The target was a polymerase beta nucleotidyltransferase domain-containing protein from Brachyspira.

Target sequence: MLDEKIKEGIKNICSSYENIEHVILFGSRAMDREKYNSDIDLAVIGKFDLLFCERLKEELSELPTLLKFDVISYNDIENQELINDIKNHGKIIYKK

Starting nanobody, numbered sequentially along the chain: QLQLQESGPGLVKPSETLSLTCTVSGGSISDSIYFWSWIRQPPGKGLEWIGHILVSFVTFYNPSLKNRVTISVDTSKNQFSLKLSSVTAADTAVYYCARSGILGTEYDSRGQGTLVTVSS

Predicted structure:
Amino acid sequence: MLDEKIKEGIKNICSSYENIEHVILFGSRAMDREKYNSDIDLAVIGKFDLLFCERLKEELSELPTLLKFDVISYNDIENQELINDIKNHGKIIYKK
Amino acid sequence: QLQLQESGPGLVKPSETLSLTCTVSGGSISDSIYFWSWIRQPPGKGLEWIGHILVSFVTFYNPSLKNRVTISVDTSKNQFSLKLSSVTAADTAVYYCARSGILGTEYDSRGQGTLVTVSS
């Protein structure tokens, strides 16, 4: 799972964007199977241009953590197995 | 109590556009925590997901259909709609509208369904 200070940092950054509807934590941290150095995997729901996820990832990297962020746009996912994983195991950490 | 009701023509000619509307009562289509979905069941086959939409007009479609399908929302009428272009006999099915949360795999509400037959 996520440290509460990191989660709050994610919420604060995401709240500055009117085009983000939801942010979902997925992957090992959402399933409580993470190692101490596991990445923070986020799926964002909203309407985004091609560069949005990379810019958000860079902004999140400014948070006080050594962990790396992976940011993807939910509505652009084509892999059905990943969609199913997010729907079955994801956790909503931000909603507008 | 939330209710969903499909409406539209039951007979569509080949090559034309199938058009259906789902009217939502007992709840609001503007609730941003739900996907609003179209699914169908062809004769003798299982359920097939067509696509879904959030109130913010974010859409997601079945890849096998995405070139022919459009889902839209009319919040003023509390409705969402399906258009499926260039239909063939293979598009004959019972069509359902449904609601689900953005997490989980189950529909928590579904309409009774409407048969659409594609016939010349």

None of these binders was made or assayed, and all structures and binding effects are predictions.

## Trial 1: position 60

Binder phenylalanine 60, in CDR2, was mutated to aspartate. Its ring had rested against target Asn75. The variant came out ahead of the starting design in the prediction and was carried forward. Asp60 held no steady contact, while binder Ile102 gained target Ile45 and binder Val58 lost Asn75. Removing a large hydrophobic group from a polar surface may have helped.

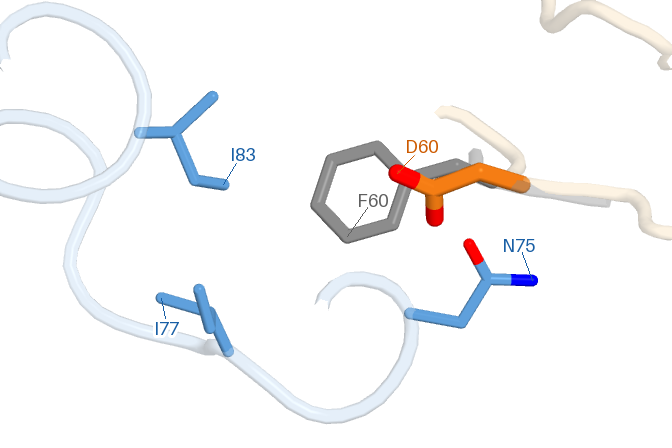
Phenylalanine 60 (gray) to aspartate (orange), with target Asn75, Ile77 and Ile83 in blue. In every panel, a dashed line is a polar contact in that particular model; the text follows the consensus of the predictions, so the two can differ.

## Trial 2: position 58

Valine 58, a CDR2 residue lying against target Gly46, became leucine. Predicted binding was essentially unchanged, and valine stayed. Leu58 reached both Gly46 and Lys47 on the target, but binder Ile102 lost Ile45, perhaps offsetting the gain.

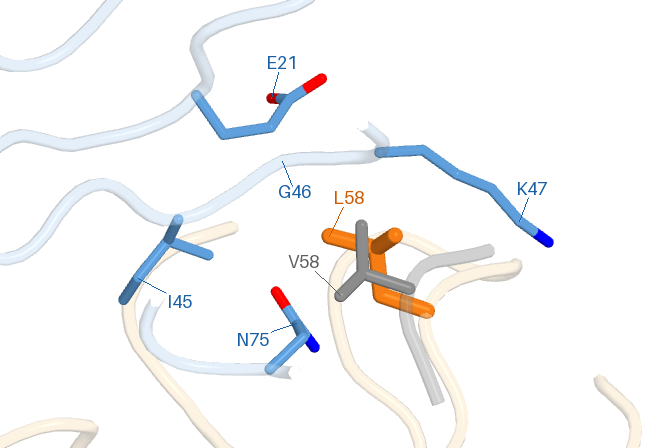
Valine 58 to leucine, near target Gly46 and Lys47.

## Trial 3: position 104

In CDR3, glycine 104 was mutated to tyrosine. Its backbone had hydrogen-bonded to Lys87 in a target helix, including to that residue's main chain. The variant was a poorer predicted binder and was dropped. It could not be placed reliably on the target, possibly because such a close backbone approach left no room for a ring.

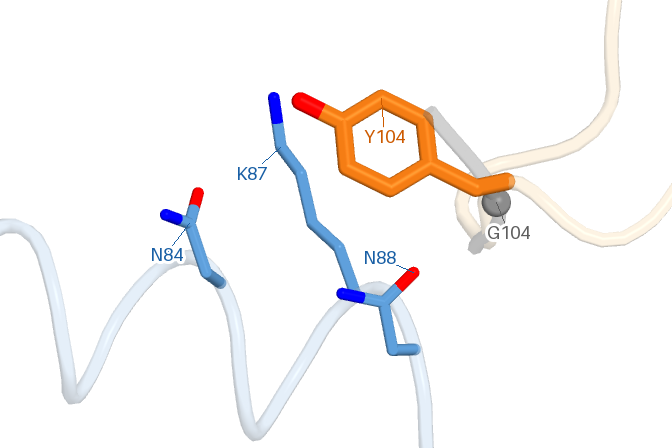
Glycine 104 to tyrosine, near target Asn84, Lys87 and Asn88.

## Trial 4: position 32

Serine 32 in CDR1, whose backbone hydrogen-bonded to His22 on a target strand, became methionine. Predicted binding was reduced, so serine remained. The binding mode was uncertain, though the longer side chain may have disturbed that backbone contact.

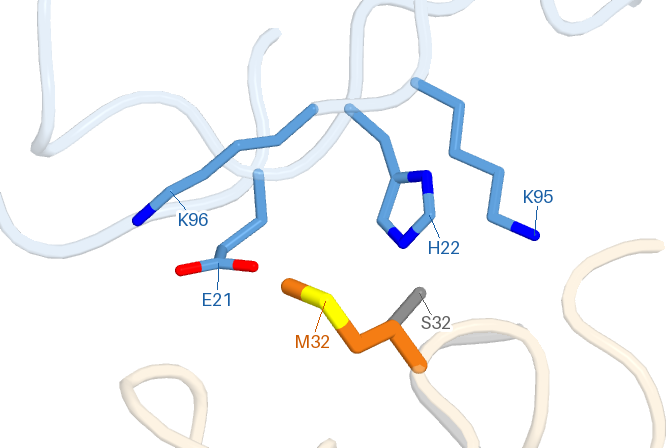
Serine 32 to methionine, overlaid on the earlier design's pose, near target His22 and Lys95.

## Trial 5: position 57

Phenylalanine 57 in CDR2, which only grazed target Lys47, was mutated to tyrosine. This variant was predicted to bind better and became the best design so far, carrying Asp60 and Tyr57. The tyrosine lay against target Glu21 and Lys47 and hydrogen-bonded to Glu21. Its added hydroxyl, a good donor for a carboxylate, probably anchored the ring.

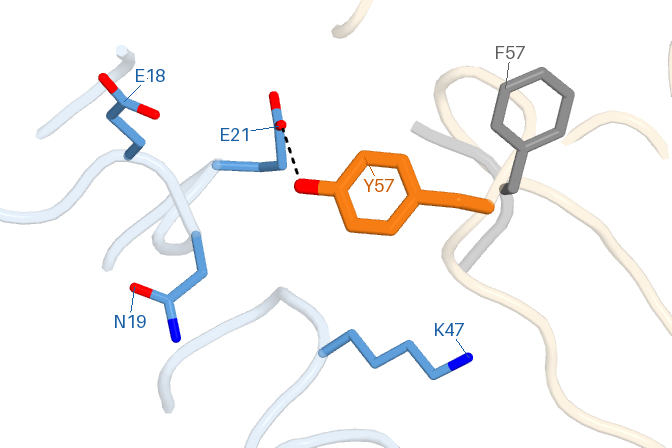
Phenylalanine 57 to tyrosine, near target Glu21 and Lys47.

## Trial 6: position 32

Binder serine 32, with its backbone bond to target His22, was changed to valine. The result fell far behind in the prediction and was discarded. No dependable complex emerged. Valine branches close to the backbone and lacks a hydroxyl, and either feature could have altered the loop.

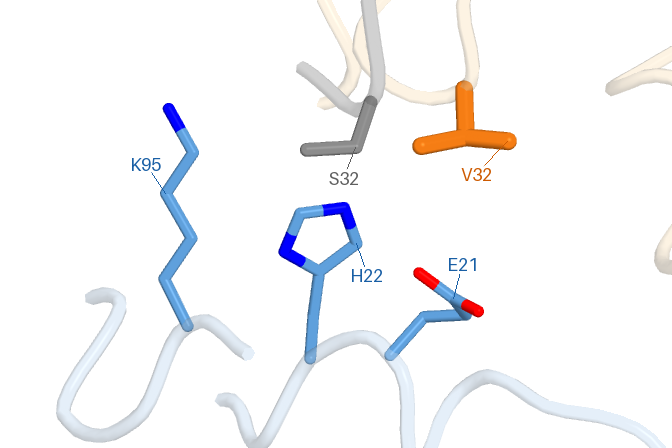
Serine 32 to valine, near target Glu21, His22 and Lys95.

## Trial 7: position 104

The mutation was glycine 104 to aspartate, where the binder's backbone met target Lys87. A much weaker binder was expected, and glycine was kept. Although aspartate can pair with lysine, no clear binding mode appeared, suggesting that space or backbone shape mattered more than charge.

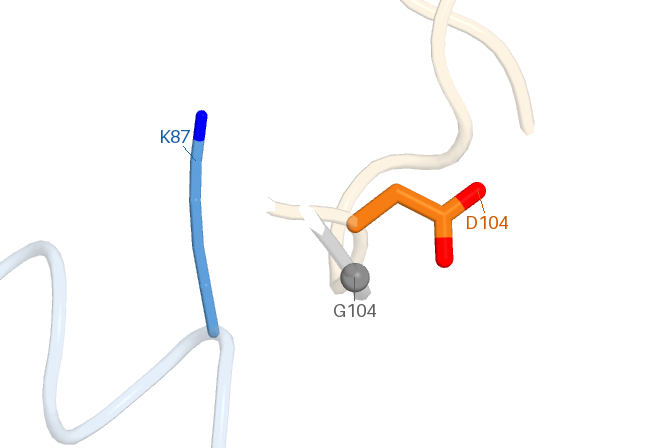
Glycine 104 to aspartate, beside target Lys87.

## Trial 8: position 58

Binder valine 58, which covered target Gly46, became glutamine. Predicted binding dropped sharply, and the mutation was set aside. The nanobody's placement was uncertain. A long polar side chain may have been a poor match for the bare stretch of strand at a glycine.

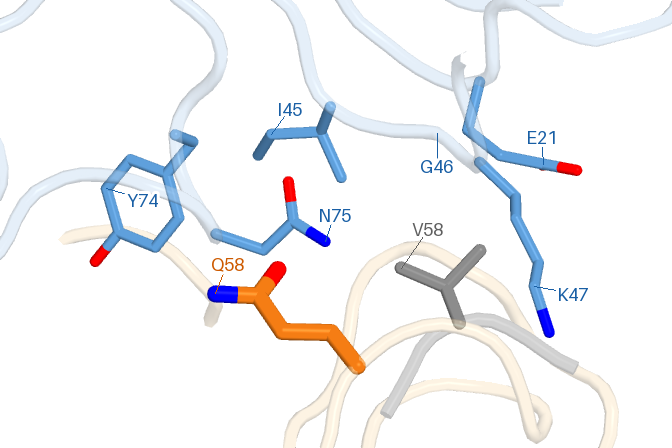
Valine 58 to glutamine, near target Gly46 and Asn75.

## Trial 9: position 57

Binder tyrosine 57 was mutated to glutamine. It had hydrogen-bonded to target Glu21 and leaned on both Glu21 and Lys47. The variant was predicted to bind far worse, so tyrosine stayed. No contacts could be trusted, but since glutamine can also donate hydrogen bonds, the ring's reach and flat surface probably mattered.

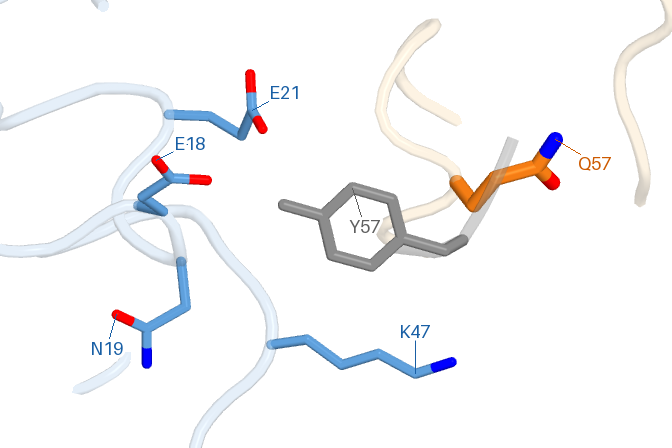
Tyrosine 57 to glutamine, near target Glu21 and Lys47.

## Trial 10: position 32

This trial changed binder serine 32 to glycine, at the backbone contact with target His22. It gave a much poorer predicted binder and was not kept. The complex was poorly defined. Crowding could not explain this loss, so serine may have helped hold the loop's shape.

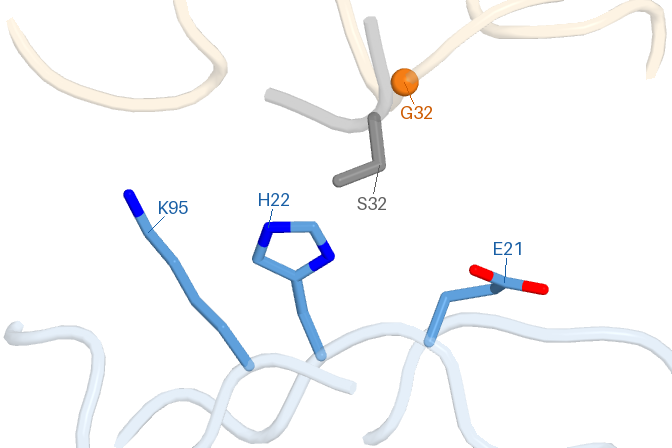
Serine 32 to glycine, near target Glu21, His22 and Lys95.

## Trial 11: position 58

Binder valine 58, in contact with target Gly46, was mutated to tyrosine. In the prediction it came out far behind the best design so far and was dropped. It found no settled position on the target, plausibly because the ring was too large for the site.

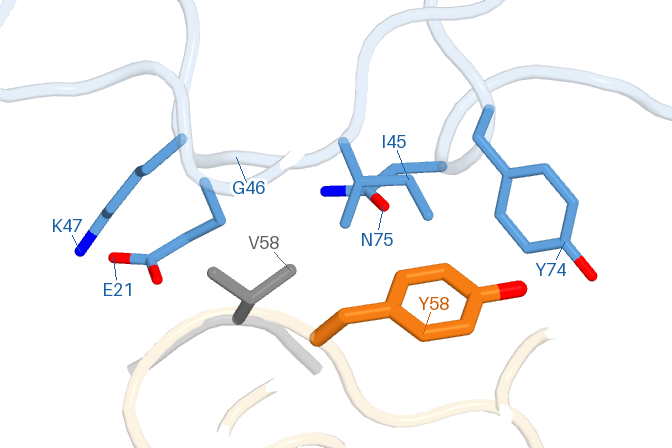
Valine 58 to tyrosine, near target Gly46, Tyr74 and Asn75.

## Trial 12: position 103

Leucine 103 in CDR3 became isoleucine. It had occupied a nonpolar patch formed by target Ile24, Gly90 and Ile92. Predicted binding was greatly reduced, and leucine was retained.

Ile103 touched the same residues, but CDR2's contacts shifted. Binder Leu54 gained target Ile45 and binder Tyr57 gained Ile45 and Gly46, while binder Leu54 and Val55 lost Glu21 and binder Val58 lost Gly46. These exchanges did not clearly explain so large a loss, though the different branching may have tilted the nanobody.

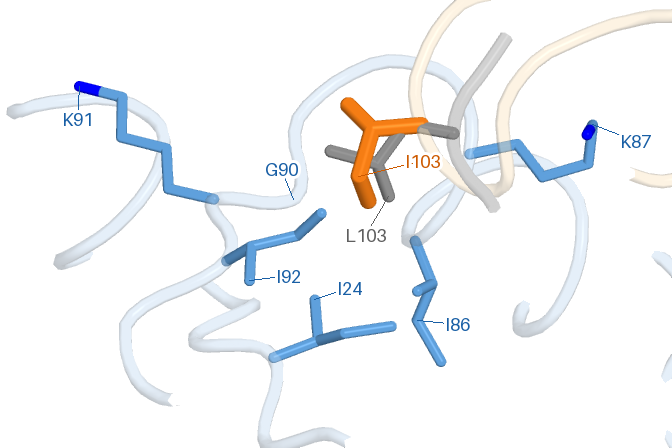
Leucine 103 to isoleucine, near target Ile24, Gly90 and Ile92.

## Trial 13: position 58

Binder valine 58 was changed to tryptophan at its contact with target Gly46. The variant was expected to be a far weaker binder and was discarded. No reliable arrangement was found, and as with tyrosine, bulk was a likely cause.

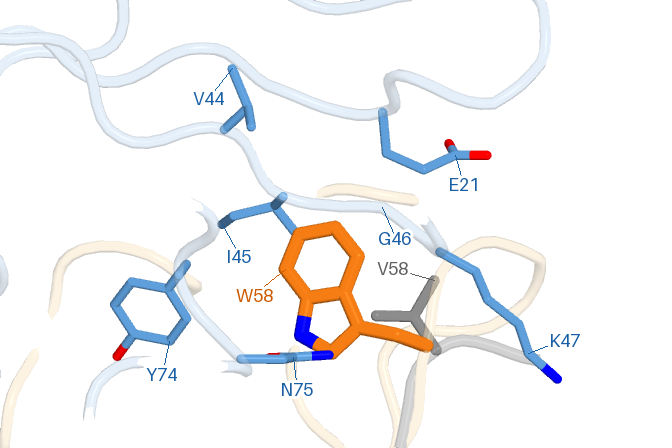
Valine 58 to tryptophan, overlaid on the earlier design's pose, near target Ile45, Gly46 and Lys47.

## Trial 14: position 58

The mutation was binder valine 58 to serine, again against target Gly46. Predicted binding fell steeply, so valine remained. The interface was left unresolved. Since small, polar and aromatic replacements had all fared badly while leucine was tolerated, the site appeared to need a medium aliphatic side chain.

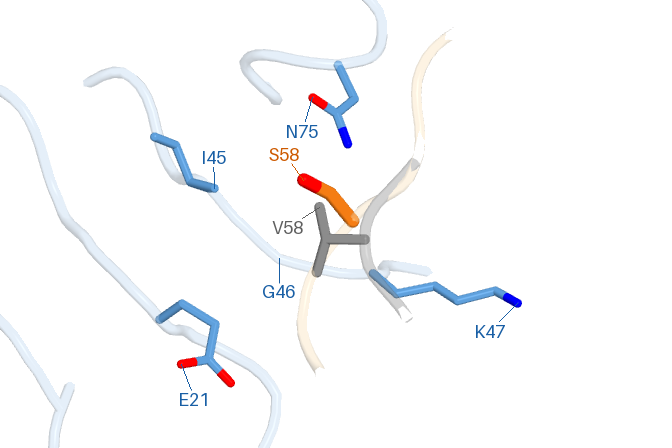
Valine 58 to serine, overlaid on the earlier design's pose, near target Gly46 and Asn75.

## Trial 15: position 103

Binder leucine 103, seated on target Ile24, Gly90 and Ile92, became proline. This was a far poorer predicted binder and was set aside. Its placement was doubtful. Proline probably could not reproduce leucine's fit, and may also have bent the backbone leading into binder Gly104.

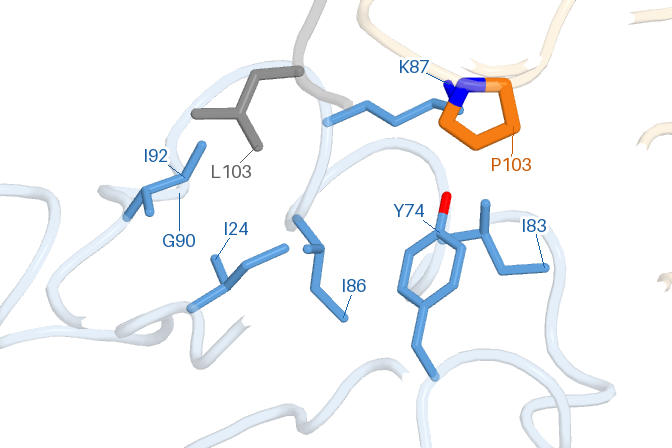
Leucine 103 to proline, overlaid on the earlier design's pose, near target Ile24, Gly90 and Ile92.

## Trial 16: position 32

Binder serine 32, bonded through its backbone to target His22, was mutated to glutamate. The variant was predicted to bind much worse and was dropped. Like methionine, valine and glycine, glutamate gave no trustworthy complex. The contacts left the cause open, but the loop seemed to prefer a small polar side chain.

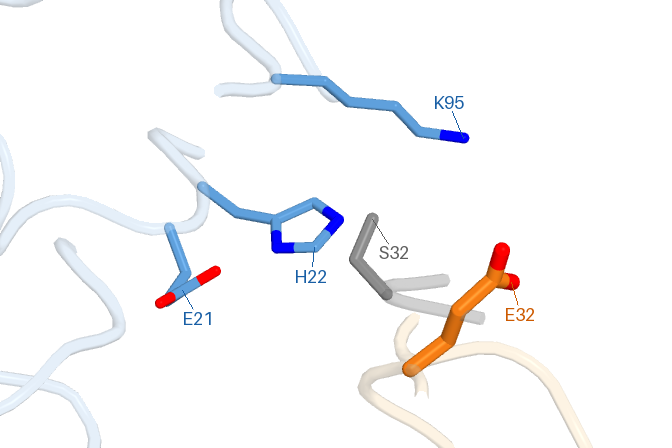
Serine 32 to glutamate, near target Glu21, His22 and Lys95.

## Trial 17: position 104

Glycine 104 to tyrosine was repeated, now in the binder carrying Tyr57, where glycine still hydrogen-bonded to target Lys87. It finished far behind in the prediction, and glycine stayed. Again no definite binding mode formed, consistent with a position that had little room for a side chain.

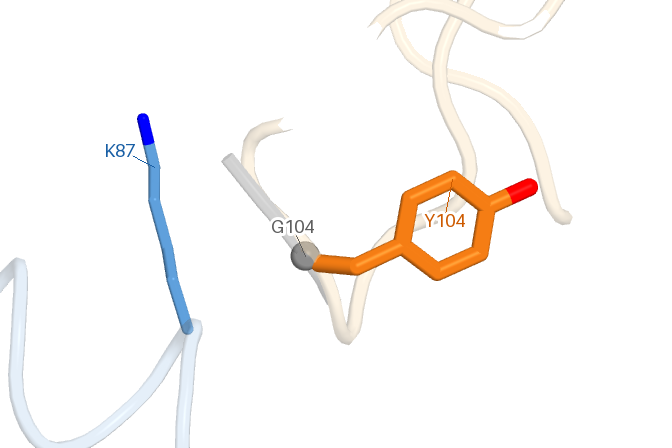
Glycine 104 to tyrosine, beside target Lys87.

## Trial 18: position 55

Valine 55 in CDR2, resting against target Glu21, became serine. Predicted binding improved, and Ser55 joined Tyr57 and Asp60 in the best design so far. Serine kept the contact and added a hydrogen bond to Glu21. A hydroxyl likely suited that carboxylate better than valine's methyl groups had.

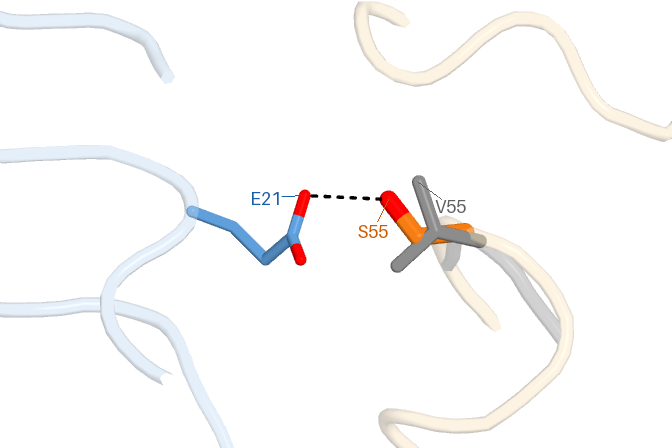
Valine 55 to serine, beside target Glu21.

## Trial 19: position 60

Binder aspartate 60, which by then touched target Asn75, was mutated to glutamine. The variant was expected to be a stronger binder and was kept. Gln60 lay against Asn75 and hydrogen-bonded to the backbone of target Tyr74 and Ile77. Binder Val58 regained Asn75, and in the framework, Pro63 met target Glu78 while Lys66 formed a salt bridge with it. Glutamine is longer than aspartate and can donate hydrogen bonds, which probably drew this edge of the nanobody closer.

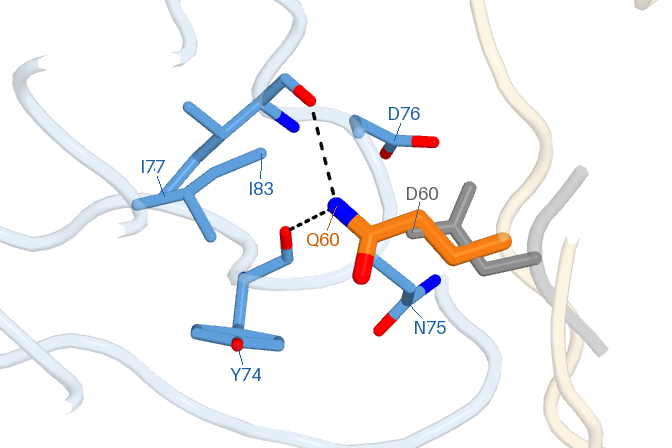
Aspartate 60 to glutamine, near target Tyr74, Asn75 and Ile77.

## The resulting design

The best design overall carried valine 55 to serine, phenylalanine 57 to tyrosine and phenylalanine 60 to glutamine. It was a far better predicted binder than the start, with a confidently modelled interface.

Final sequence: QLQLQESGPGLVKPSETLSLTCTVSGGSISDSIYFWSWIRQPPGKGLEWIGHILSSYVTQYNPSLKNRVTISVDTSKNQFSLKLSSVTAADTAVYYCARSGILGTEYDSRGQGTLVTVSS

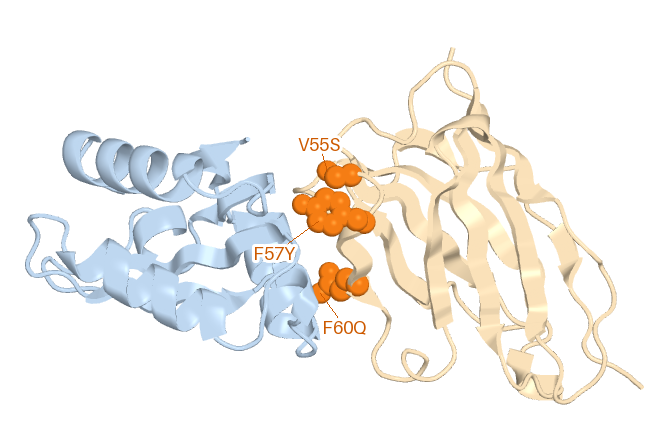
The whole final complex, with the target pale blue, the binder pale orange and side chains differing from the start as orange spheres.

## What the predictions favored

In CDR2, the predictions favored hydrogen-bond donors facing polar groups: Ser55 and Tyr57 at target Glu21, and Gln60 at the backbone of target Tyr74 and Ile77. Between them, position 58 suited valine or leucine over target Gly46, and fared badly with aromatic or polar replacements.

In CDR3, the modelled interface rested on hydrophobic Leu103 against target Ile24, Gly90 and Ile92, and on Gly104 bringing its backbone to target Lys87. In CDR1, Ser32 was preferred at target His22. Binder Phe35, Leu54 and Ile102 added nonpolar contacts but were never varied.

The predictions argued against losing the ring at binder position 57, adding a side chain at 104, or replacing Ser32 or Leu103, where even leucine's isomer was costly.